Designing a minibinder against Arabidopsis 2-ODD-C23.2

The surface that this binder covers is made largely of loops, with a few residues from neighbouring helices, and it mixes acidic and basic side chains with aromatic rings. It belongs to homoarginine-6-hydroxylase 2-ODD-C23.2 from Arabidopsis thaliana.

Target sequence: MVIYHRKVVFTYVRAKRFYHFLNIEMVTDFKSLLPVIDISPLLAKCDDFDMAEDAGVVEVVGKLDRACRDVGFFYVIGHGISDDLINKVKEMTHQFFELPYEEKLKIKITPTAGYRGYQRIGVNFTSGKQDMHEAIDCYREFKQGKHGDIGKVLEGPNQWPGNPQEYKDLMEKYIKLCTDLSRNILRGISLALGGSPYEFEGKMLRDPFWVMRIIGYPGVNQENVIGCGAHTDYGLLTLINQDDDKTALQVKNVDGDWIPAIPIPGSFICNIGDMLTILSNGVYQSTLHKVINNSPKYRVCVAFFYETNFEAEVEPLDIFKEKHPRKETSQVAKRVVYGQHLINKVLTTFANLVENS

The starting design is a helical minibinder of 114 residues: DERVKRLIELLEELLKEVEELIKNGDLEELIKAAEWLLLEVKYLIFLARMLMEQGDLEAARRLLQLATELINLAQEIVDLALKLNPDSEEAKRLLEEVKKLIDRLEQLLEEIKN

Computed backbone of the complex, before any changes:
Amino acid sequence: MVIYHRKVVFTYVRAKRFYHFLNIEMVTDFKSLLPVIDISPLLAKCDDFDMAEDAGVVEVVGKLDRACRDVGFFYVIGHGISDDLINKVKEMTHQFFELPYEEKLKIKITPTAGYRGYQRIGVNFTSGKQDMHEAIDCYREFKQGKHGDIGKVLEGPNQWPGNPQEYKDLMEKYIKLCTDLSRNILRGISLALGGSPYEFEGKMLRDPFWVMRIIGYPGVNQENVIGCGAHTDYGLLTLINQDDDKTALQVKNVDGDWIPAIPIPGSFICNIGDMLTILSNGVYQSTLHKVINNSPKYRVCVAFFYETNFEAEVEPLDIFKEKHPRKETSQVAKRVVYGQHLINKVLTTFANLVENS
Amino acid sequence: DERVKRLIELLEELLKEVEELIKNGDLEELIKAAEWLLLEVKYLIFLARMLMEQGDLEAARRLLQLATELINLAQEIVDLALKLNPDSEEAKRLLEEVKKLIDRLEQLLEEIKN
Repeated sequence: MVIYHRKVVFTYVRAKRFYHFLNIEMVTDFKSLLPVIDISPLLAKCDDFDMAEDAGVVEVVGKLDRACRDVGFFYVIGHGISDDLINKVKEMTHQFFELPYEEKLKIKITPTAGYRGYQRIGVNFTSGKQDMHEAIDCYREFKQGKHGDIGKVLEGPNQWPGNPQEYKDLMEKYIKLCTDLSRNILRGISLALGGSPYEFEGKMLRDPFWVMRIIGYPGVNQENVIGCGAHTDYGLLTLINQDDDKTALQVKNVDGDWIPAIPIPGSFICNIGDMLTILSNGVYQSTLHKVINNSPKYRVCVAFFYETNFEAEVEPLDIFKEKHPRKETSQVAKRVVYGQHLINKVLTTFANLVENS
Repeated sequence: DERVKRLIELLEELLKEVEELIKNGDLEELIKAAEWLLLEVKYLIFLARMLMEQGDLEAARRLLQLATELINLAQEIVDLALKLNPDSEEAKRLLEEVKKLIDRLEQLLEEIKN
């Protein structure tokens, strides 16, 4: 008994030191402003019950831990989603946004559409400044009545463009792939925090909600046009699929400097959100980011947000409170009701949209 | 003891959610119920392996026995899903996962004997 206990503790100490050593090497790469993580070893083993012990998974987990403790943003390669699909999503989105305004308005956001659909350029504000983008807002669909009175506001199907004709089928396939990819990355993040692979798939997390914002940024002839003001993401994890040919996304690093997120073809940009900050007991912090447009070219960004269950009351997970105890006394409860927050944001955004039309 | 109590509470909540999902025999809900059960099996296997490394073989055996009960329930639900739609790729995937997890449970139970 005592001998086995000492062996287990010794094994964990060695594994932790190995992760730390690898993270130091990756952090000193002066040619990369944001980490680039090949997650293919993680994906190869993410369904195996012994994934935590695989050397390839161990390596990926170390890189995820460092990226999430540092900037909270990283590129994902080796994700298994085809370049053809990633590019078709952007191509069909370009085709929709190129339509006459009157055609785009056929799927405009209304209360009767469950606050799903198209928003015209210039009606969104962040921190009191106008965001120069247009968008389609999409949310996970759910059965009538499933989320009670709170969720009733958001009931109904998404409004998908009918032109291009195949847009809906393409995006629903893409959403399934992004959902699976996000879940598998979160298994790596769960291991990085010292939990089982499945800590983000337990109670209030195993039936995740999702949000998708399909965003178009018009070309500009001016410097430093705000495409989207500085913010953090609310959910667990965000996957960003954007046009490759000009950098517009900026990320605030731990030193307080804005650094560019230069597009890497075939990758996703991935970042952590506010709910992950809460669930991790503050070990990983969501990161301020913004979109500043200096390009005469129209640019598309498709952002997929992986969330908690709609009804989740979000608080730090017990295992992470135990492994990463906080010494601070929090006089305010860290319990957050995800669905209520989402609905409040939806209603506030729509009220502002109507007011500024 | 407190950890065991918490585990039982979470399992009871999971089983209530599964019971609600399978109530109407809807294919989509049967698949979801089976997925959630198999995820809990994987979690129990992870915990059992940690206990085996610590030398607590009796606790590990109990967790593997519980995982076996959950796998049997998941298999019944997958079988119902396949009766509703024999061509369901999701149900076929879950059936393969059930088989893999049964093999892993047998392997782990054999390791405890040695």

Binder helix 1 lies along target Lys203 and Arg206 and reaches target Asp318. Helix 2 runs from target Lys143, past the target loop spanning Ser196 to Asp207, to target Phe49, which helix 4 also meets. All structures and all changes in binding described here are computed, and none has been checked by experiment. Mutations always refer to the binder, and each variant is built from and compared with the reference, the best design up to that point.

1. L14D puts aspartate in place of helix 1 Leu14, which rests against target Arg206. Predicted affinity is far lower, and the starting design remains the reference. The variant cannot be placed on the target with confidence, so its contacts are unknown. A short carboxylate probably cannot replace leucine's nonpolar packing, even with an arginine nearby.

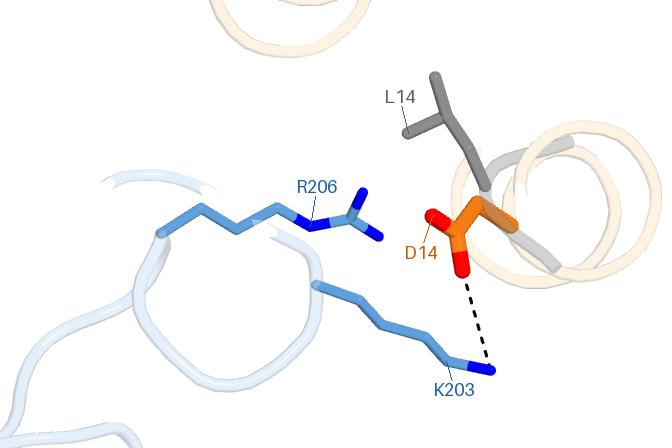
Close-up of L14D with target Lys203 and Arg206, showing the old side chain in gray, the new one in orange and target residues in blue. Each close-up shows one of several predicted models, with close polar atoms joined by dashes; the description keeps to bonds found in a majority of the models.

2. V18A trims a helix 1 valine that has no lasting contact with the target. The variant underperforms in silico and is dropped. Ala18 makes no contact either, but binder Leu10 loses target Lys203, and binder Leu14 and Glu17 lose target Arg206. Binder Arg3 and Glu40 gain salt bridges, so helix 1 may have shifted, with the losses outweighing the gains in this background.

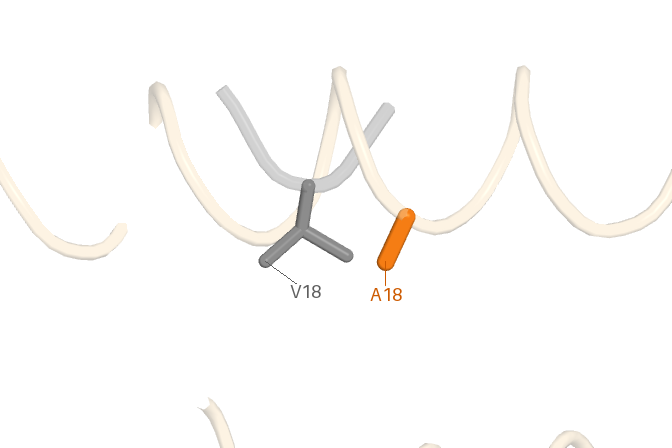
Close-up of V18A, with no target residue near enough to be drawn.

3. L11A and L47E replace leucines in helices 1 and 2, neither in steady contact with the target. Predicted affinity is far higher, and both mutations enter the reference. Ala11 stays off the target, while Glu47 sits near target Glu199. Like charges should repel, so these contacts do not explain the gain, and neither mutation can be credited alone.

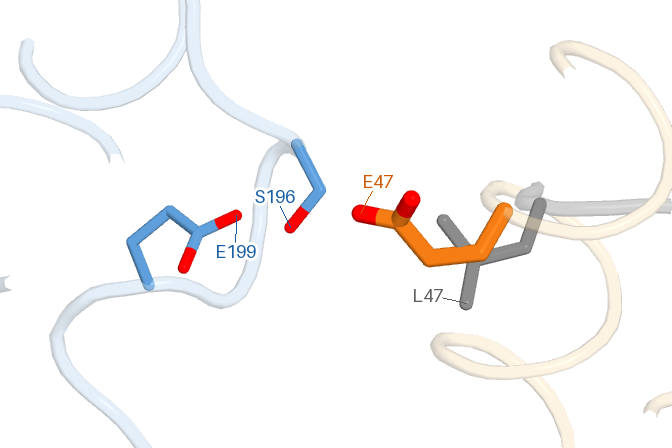
Close-up of L47E with target Ser196 and Glu199.

4. K32E is paired with R104M. Lys32 in helix 2 forms a salt bridge with target Asp207, close to target Arg140 and Lys146, and Arg104 in helix 4 lies against target Phe49. The pair underperforms by a wide margin in silico and is not kept. Met104 still touches that ring, but Glu32 now faces the negative charge of target Asp207. Turning attraction into repulsion is a likely cause, although losing Arg104 may contribute.

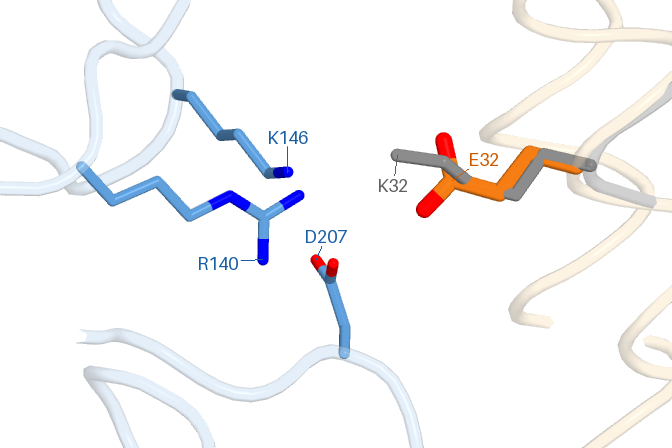
Close-up of K32E with target Arg140, Lys146 and Asp207.

5. V18A and L30A shorten residues without steady target contacts, while E47L removes the glutamate beside target Glu199. Predicted affinity is much lower, so the reference stands. None of the new side chains engages the target, and the salt bridges from binder Glu17 to target Arg206 and from binder Glu29 to target Lys143 disappear. Looser packing within the binder, the return of Leu47, or both could be responsible.

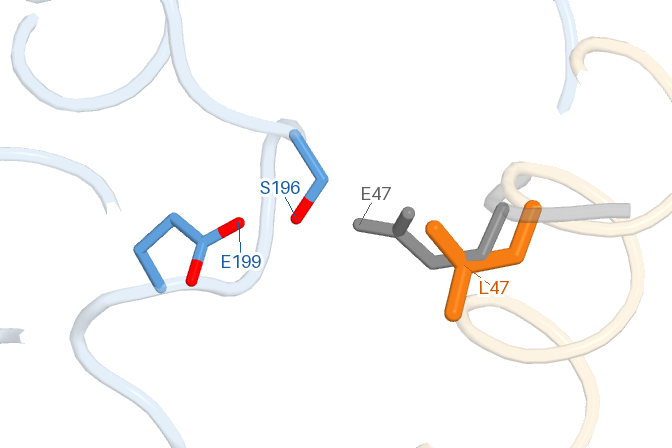
Close-up of E47L with target Ser196 and Glu199.

6. L10A, V18A and L101A each introduce alanine. Leu10 touches target Lys203, Leu101 in helix 4 touches target Phe49, and Val18 has no regular partner on the target. This variant outperforms the reference in silico and replaces it. Ala10 gives up its contact, Ala101 still meets target Phe49, binder Lys42 now joins it there, and binder Arg3 reaches target Ile319. The smaller side chains may let the binder settle differently. V18A was unfavorable alone, so its cost is either outweighed here or dependent on context.

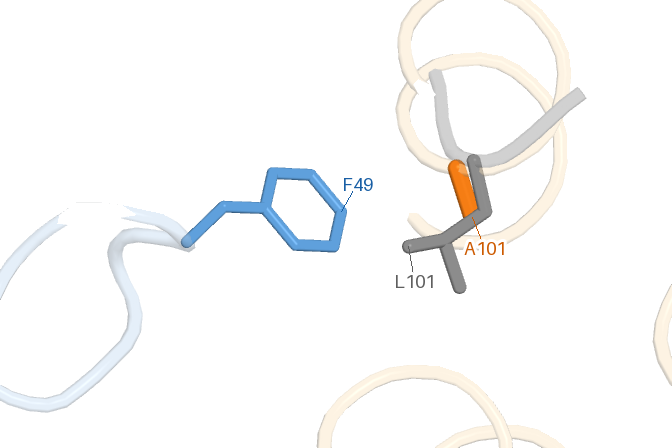
Close-up of L101A with target Phe49.

7. E2P changes a helix 1 residue that stays clear of the target, and E47Y replaces the glutamate near target Glu199. Predicted affinity is about the same, and neither is retained. Tyr47 hydrogen-bonds to target Glu199 and lies against target Ser196 and Ile319. Binder Arg3 trades its salt bridge with target Glu199 for one with target Glu322, so gains and losses may cancel.

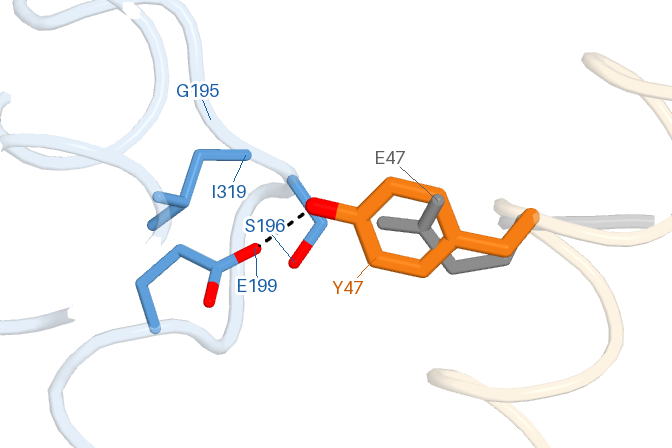
Close-up of E47Y with target Gly195, Ser196, Glu199 and Ile319.

8. I22L and A33M alter positions with no persistent target contact, and I45F enlarges a helix 2 residue that touches target Phe49. The variant is level with the reference in silico and is set aside. Leu22 and Met33 remain off the target. Phe45 keeps the contact with target Phe49, which gains binder Lys100 as a neighbour and loses binder Ala101. The larger side chain seems only to rearrange the packing.

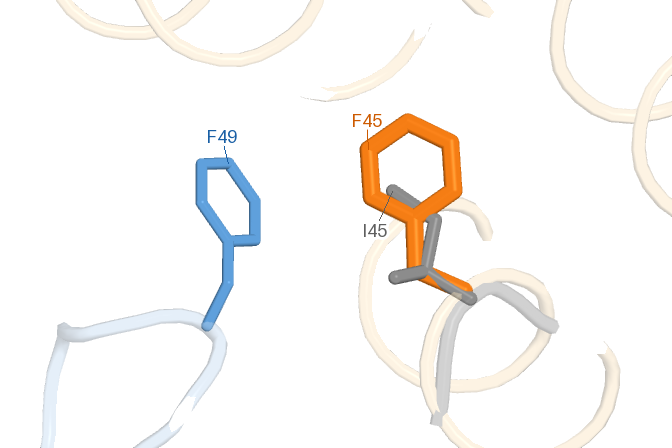
Close-up of I45F with target Phe49.

9. V4L lengthens a helix 1 residue outside the interface, and L14F replaces the leucine that now only grazes target Arg206. Little changes in predicted affinity, and the reference is kept. Leu4 finds no partner, while Phe14 lies against the arginine. Binder Tyr43 loses its hydrogen bond to target Glu199. Set beside L14D, this suggests that position 14 accepts different large nonpolar side chains.

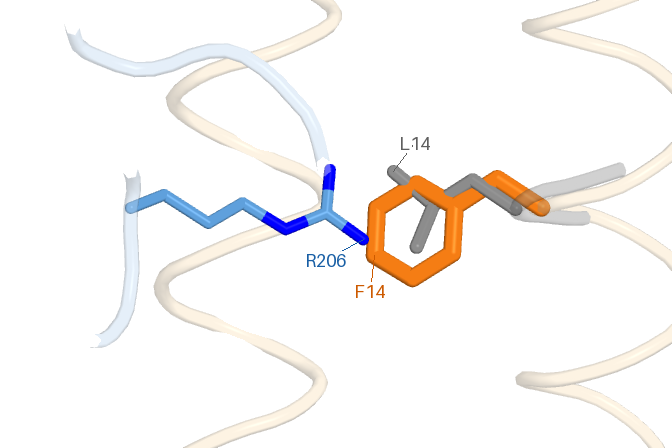
Close-up of L14F with target Arg206.

10. V4L, A10R and L39I come together. Of the old residues, only Leu39 in helix 2 has steady contacts, with target Tyr198 and Glu201. Predicted affinity is slightly higher, and all three mutations are carried forward. Ile39 keeps the same partners, Arg10 brushes target Tyr198, Glu201 and Gly202, and Leu4 stays clear. Salt bridges return from binder Glu29 to target Lys143 and from binder Lys32 to target Asp207. These may account for the small gain, which cannot be assigned to one mutation.

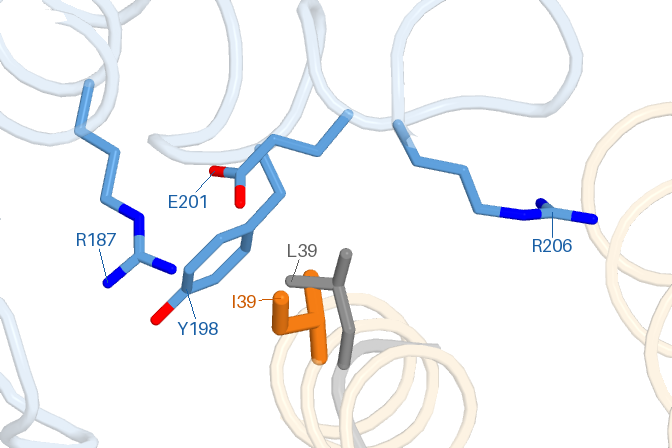
Close-up of L39I with target Arg187, Tyr198, Glu201 and Arg206.

11. R49A removes a helix 2 arginine that forms salt bridges with target Asp50 and Glu53. In silico the variant performs about as well as the reference, which keeps Arg49. Ala49 has no stable contact, and binder Arg104 also loses its bridge to target Asp50. These ion pairs may add little because water solvates the separated charges well.

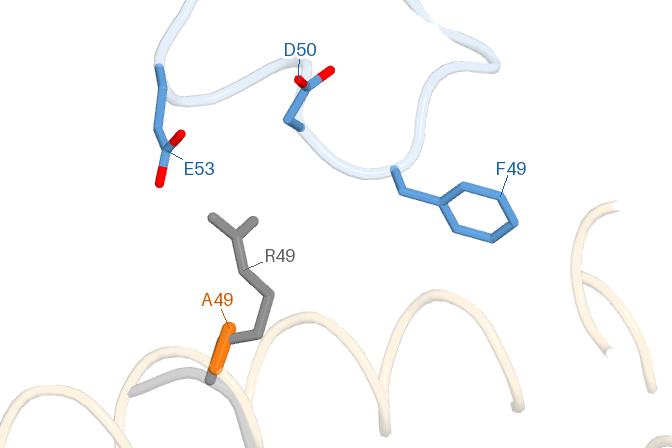
Close-up of R49A with target Phe49, Asp50 and Glu53.

12. E35D shortens a helix 2 glutamate with no steady target partner, and I45F replaces the isoleucine against target Phe49. Predicted affinity is essentially unchanged, and so the reference stays. Asp35 only just reaches target Arg183, probably too marginally to matter. Phe45 meets target Phe49, while binder Ala101 again loses touch with it.

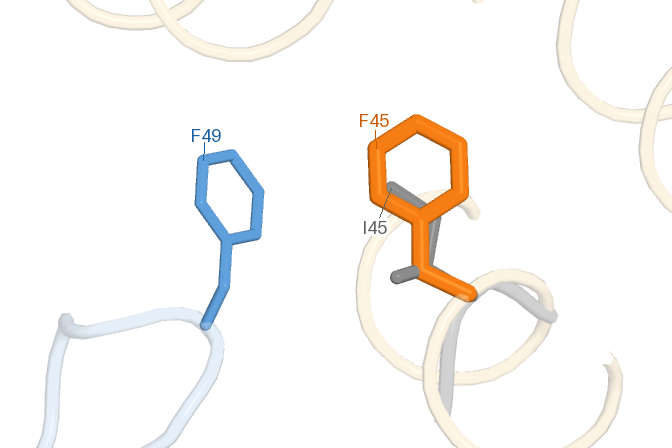
Close-up of I45F with target Phe49.

13. I45F is now combined with E53K. Ile45 touches target Phe49, and binder Glu53 sits near target Glu53, which happens to share its number. The computed result is about even, and the mutations are left behind. Phe45 keeps the ring contact, binder Ala101 loses it, and Lys53 forms a salt bridge with target Glu53. As with R49A, charge pairing at this end of helix 2 appears to count for little.

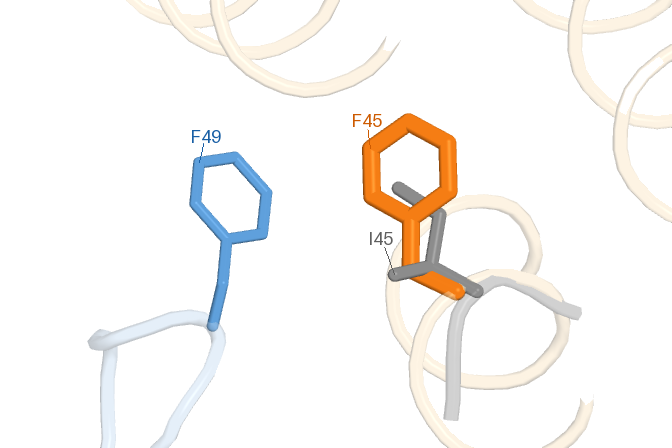
Close-up of I45F with target Phe49.

14. E47Y alone replaces the glutamate next to target Glu199. Predicted affinity holds about steady, and Glu47 stays in the reference. Tyr47 hydrogen-bonds to target Glu199 and the backbone of target Ser196, but binder Tyr43 loses its contacts with those same residues. One tyrosine appears to take over the other's role.

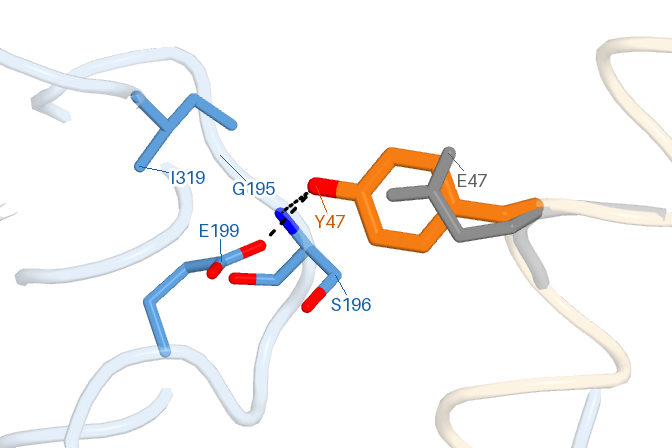
Close-up of E47Y with target Gly195, Ser196, Glu199 and Ile319.

15. E12R reverses a helix 1 charge that has no steady target contact, and E47Y again replaces the neighbour of target Glu199. The variant roughly matches the reference in silico and is not adopted. Arg12 stays off the target, and Tyr47 repeats its hydrogen bonds. Binder Lys32 loses its bridge to target Asp207 but also leaves target Arg140 and Lys146, so lost attraction and relieved repulsion may balance.

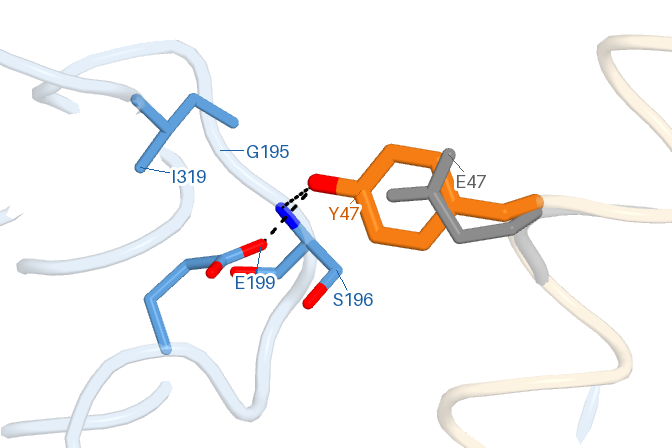
Close-up of E47Y with target Gly195, Ser196, Glu199 and Ile319.

The best design overall is variant 10, which differs from the start by V4L, L10R, L11A, V18A, L39I, L47E and L101A. Its predicted affinity is far higher than that of the starting design, and its interface is modelled with confidence.

Final sequence: DERLKRLIERAEELLKEAEELIKNGDLEELIKAAEWLLIEVKYLIFEARMLMEQGDLEAARRLLQLATELINLAQEIVDLALKLNPDSEEAKRLLEEVKKAIDRLEQLLEEIKN

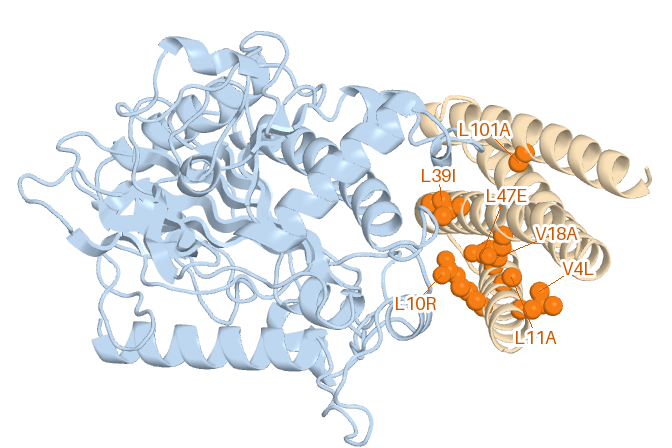
The whole final complex, with the target in pale blue, the binder in pale orange and side chains that differ from the start as orange spheres.

The predictions favor a binder that lays nonpolar and aromatic side chains along the target loop from Ser196 to Asp207. Binder Trp36 covers target Arg206 and Asp207, binder Ile39 meets target Tyr198 and Glu201, and binder Tyr43 and Phe46 cover target Ser196 to Glu199. These aromatic residues are never mutated, so their importance is inferred from contacts. Binder position 14 suits leucine or phenylalanine beside target Arg206. Around target Phe49, binder position 45 accepts isoleucine or phenylalanine, and alanine suffices at 101.

The favored design surrounds this packing with salt bridges, from binder Glu13, Glu17 and Glu29 to target Lys203, Arg206 and Lys143 respectively, and from binder Arg6 and Lys32 to target Asp318 and Asp207. At binder position 47, glutamate and tyrosine do about equally well, and both may be preferable to leucine, although that exchange is never isolated.

The predictions argue against aspartate at binder position 14 and against K32E combined with R104M. They also advise care in trimming residues without target contacts, such as binder Val18 and Leu30. Extra bulk at position 45 and adjusted charges at binder positions 49 and 53 bring no predicted gain.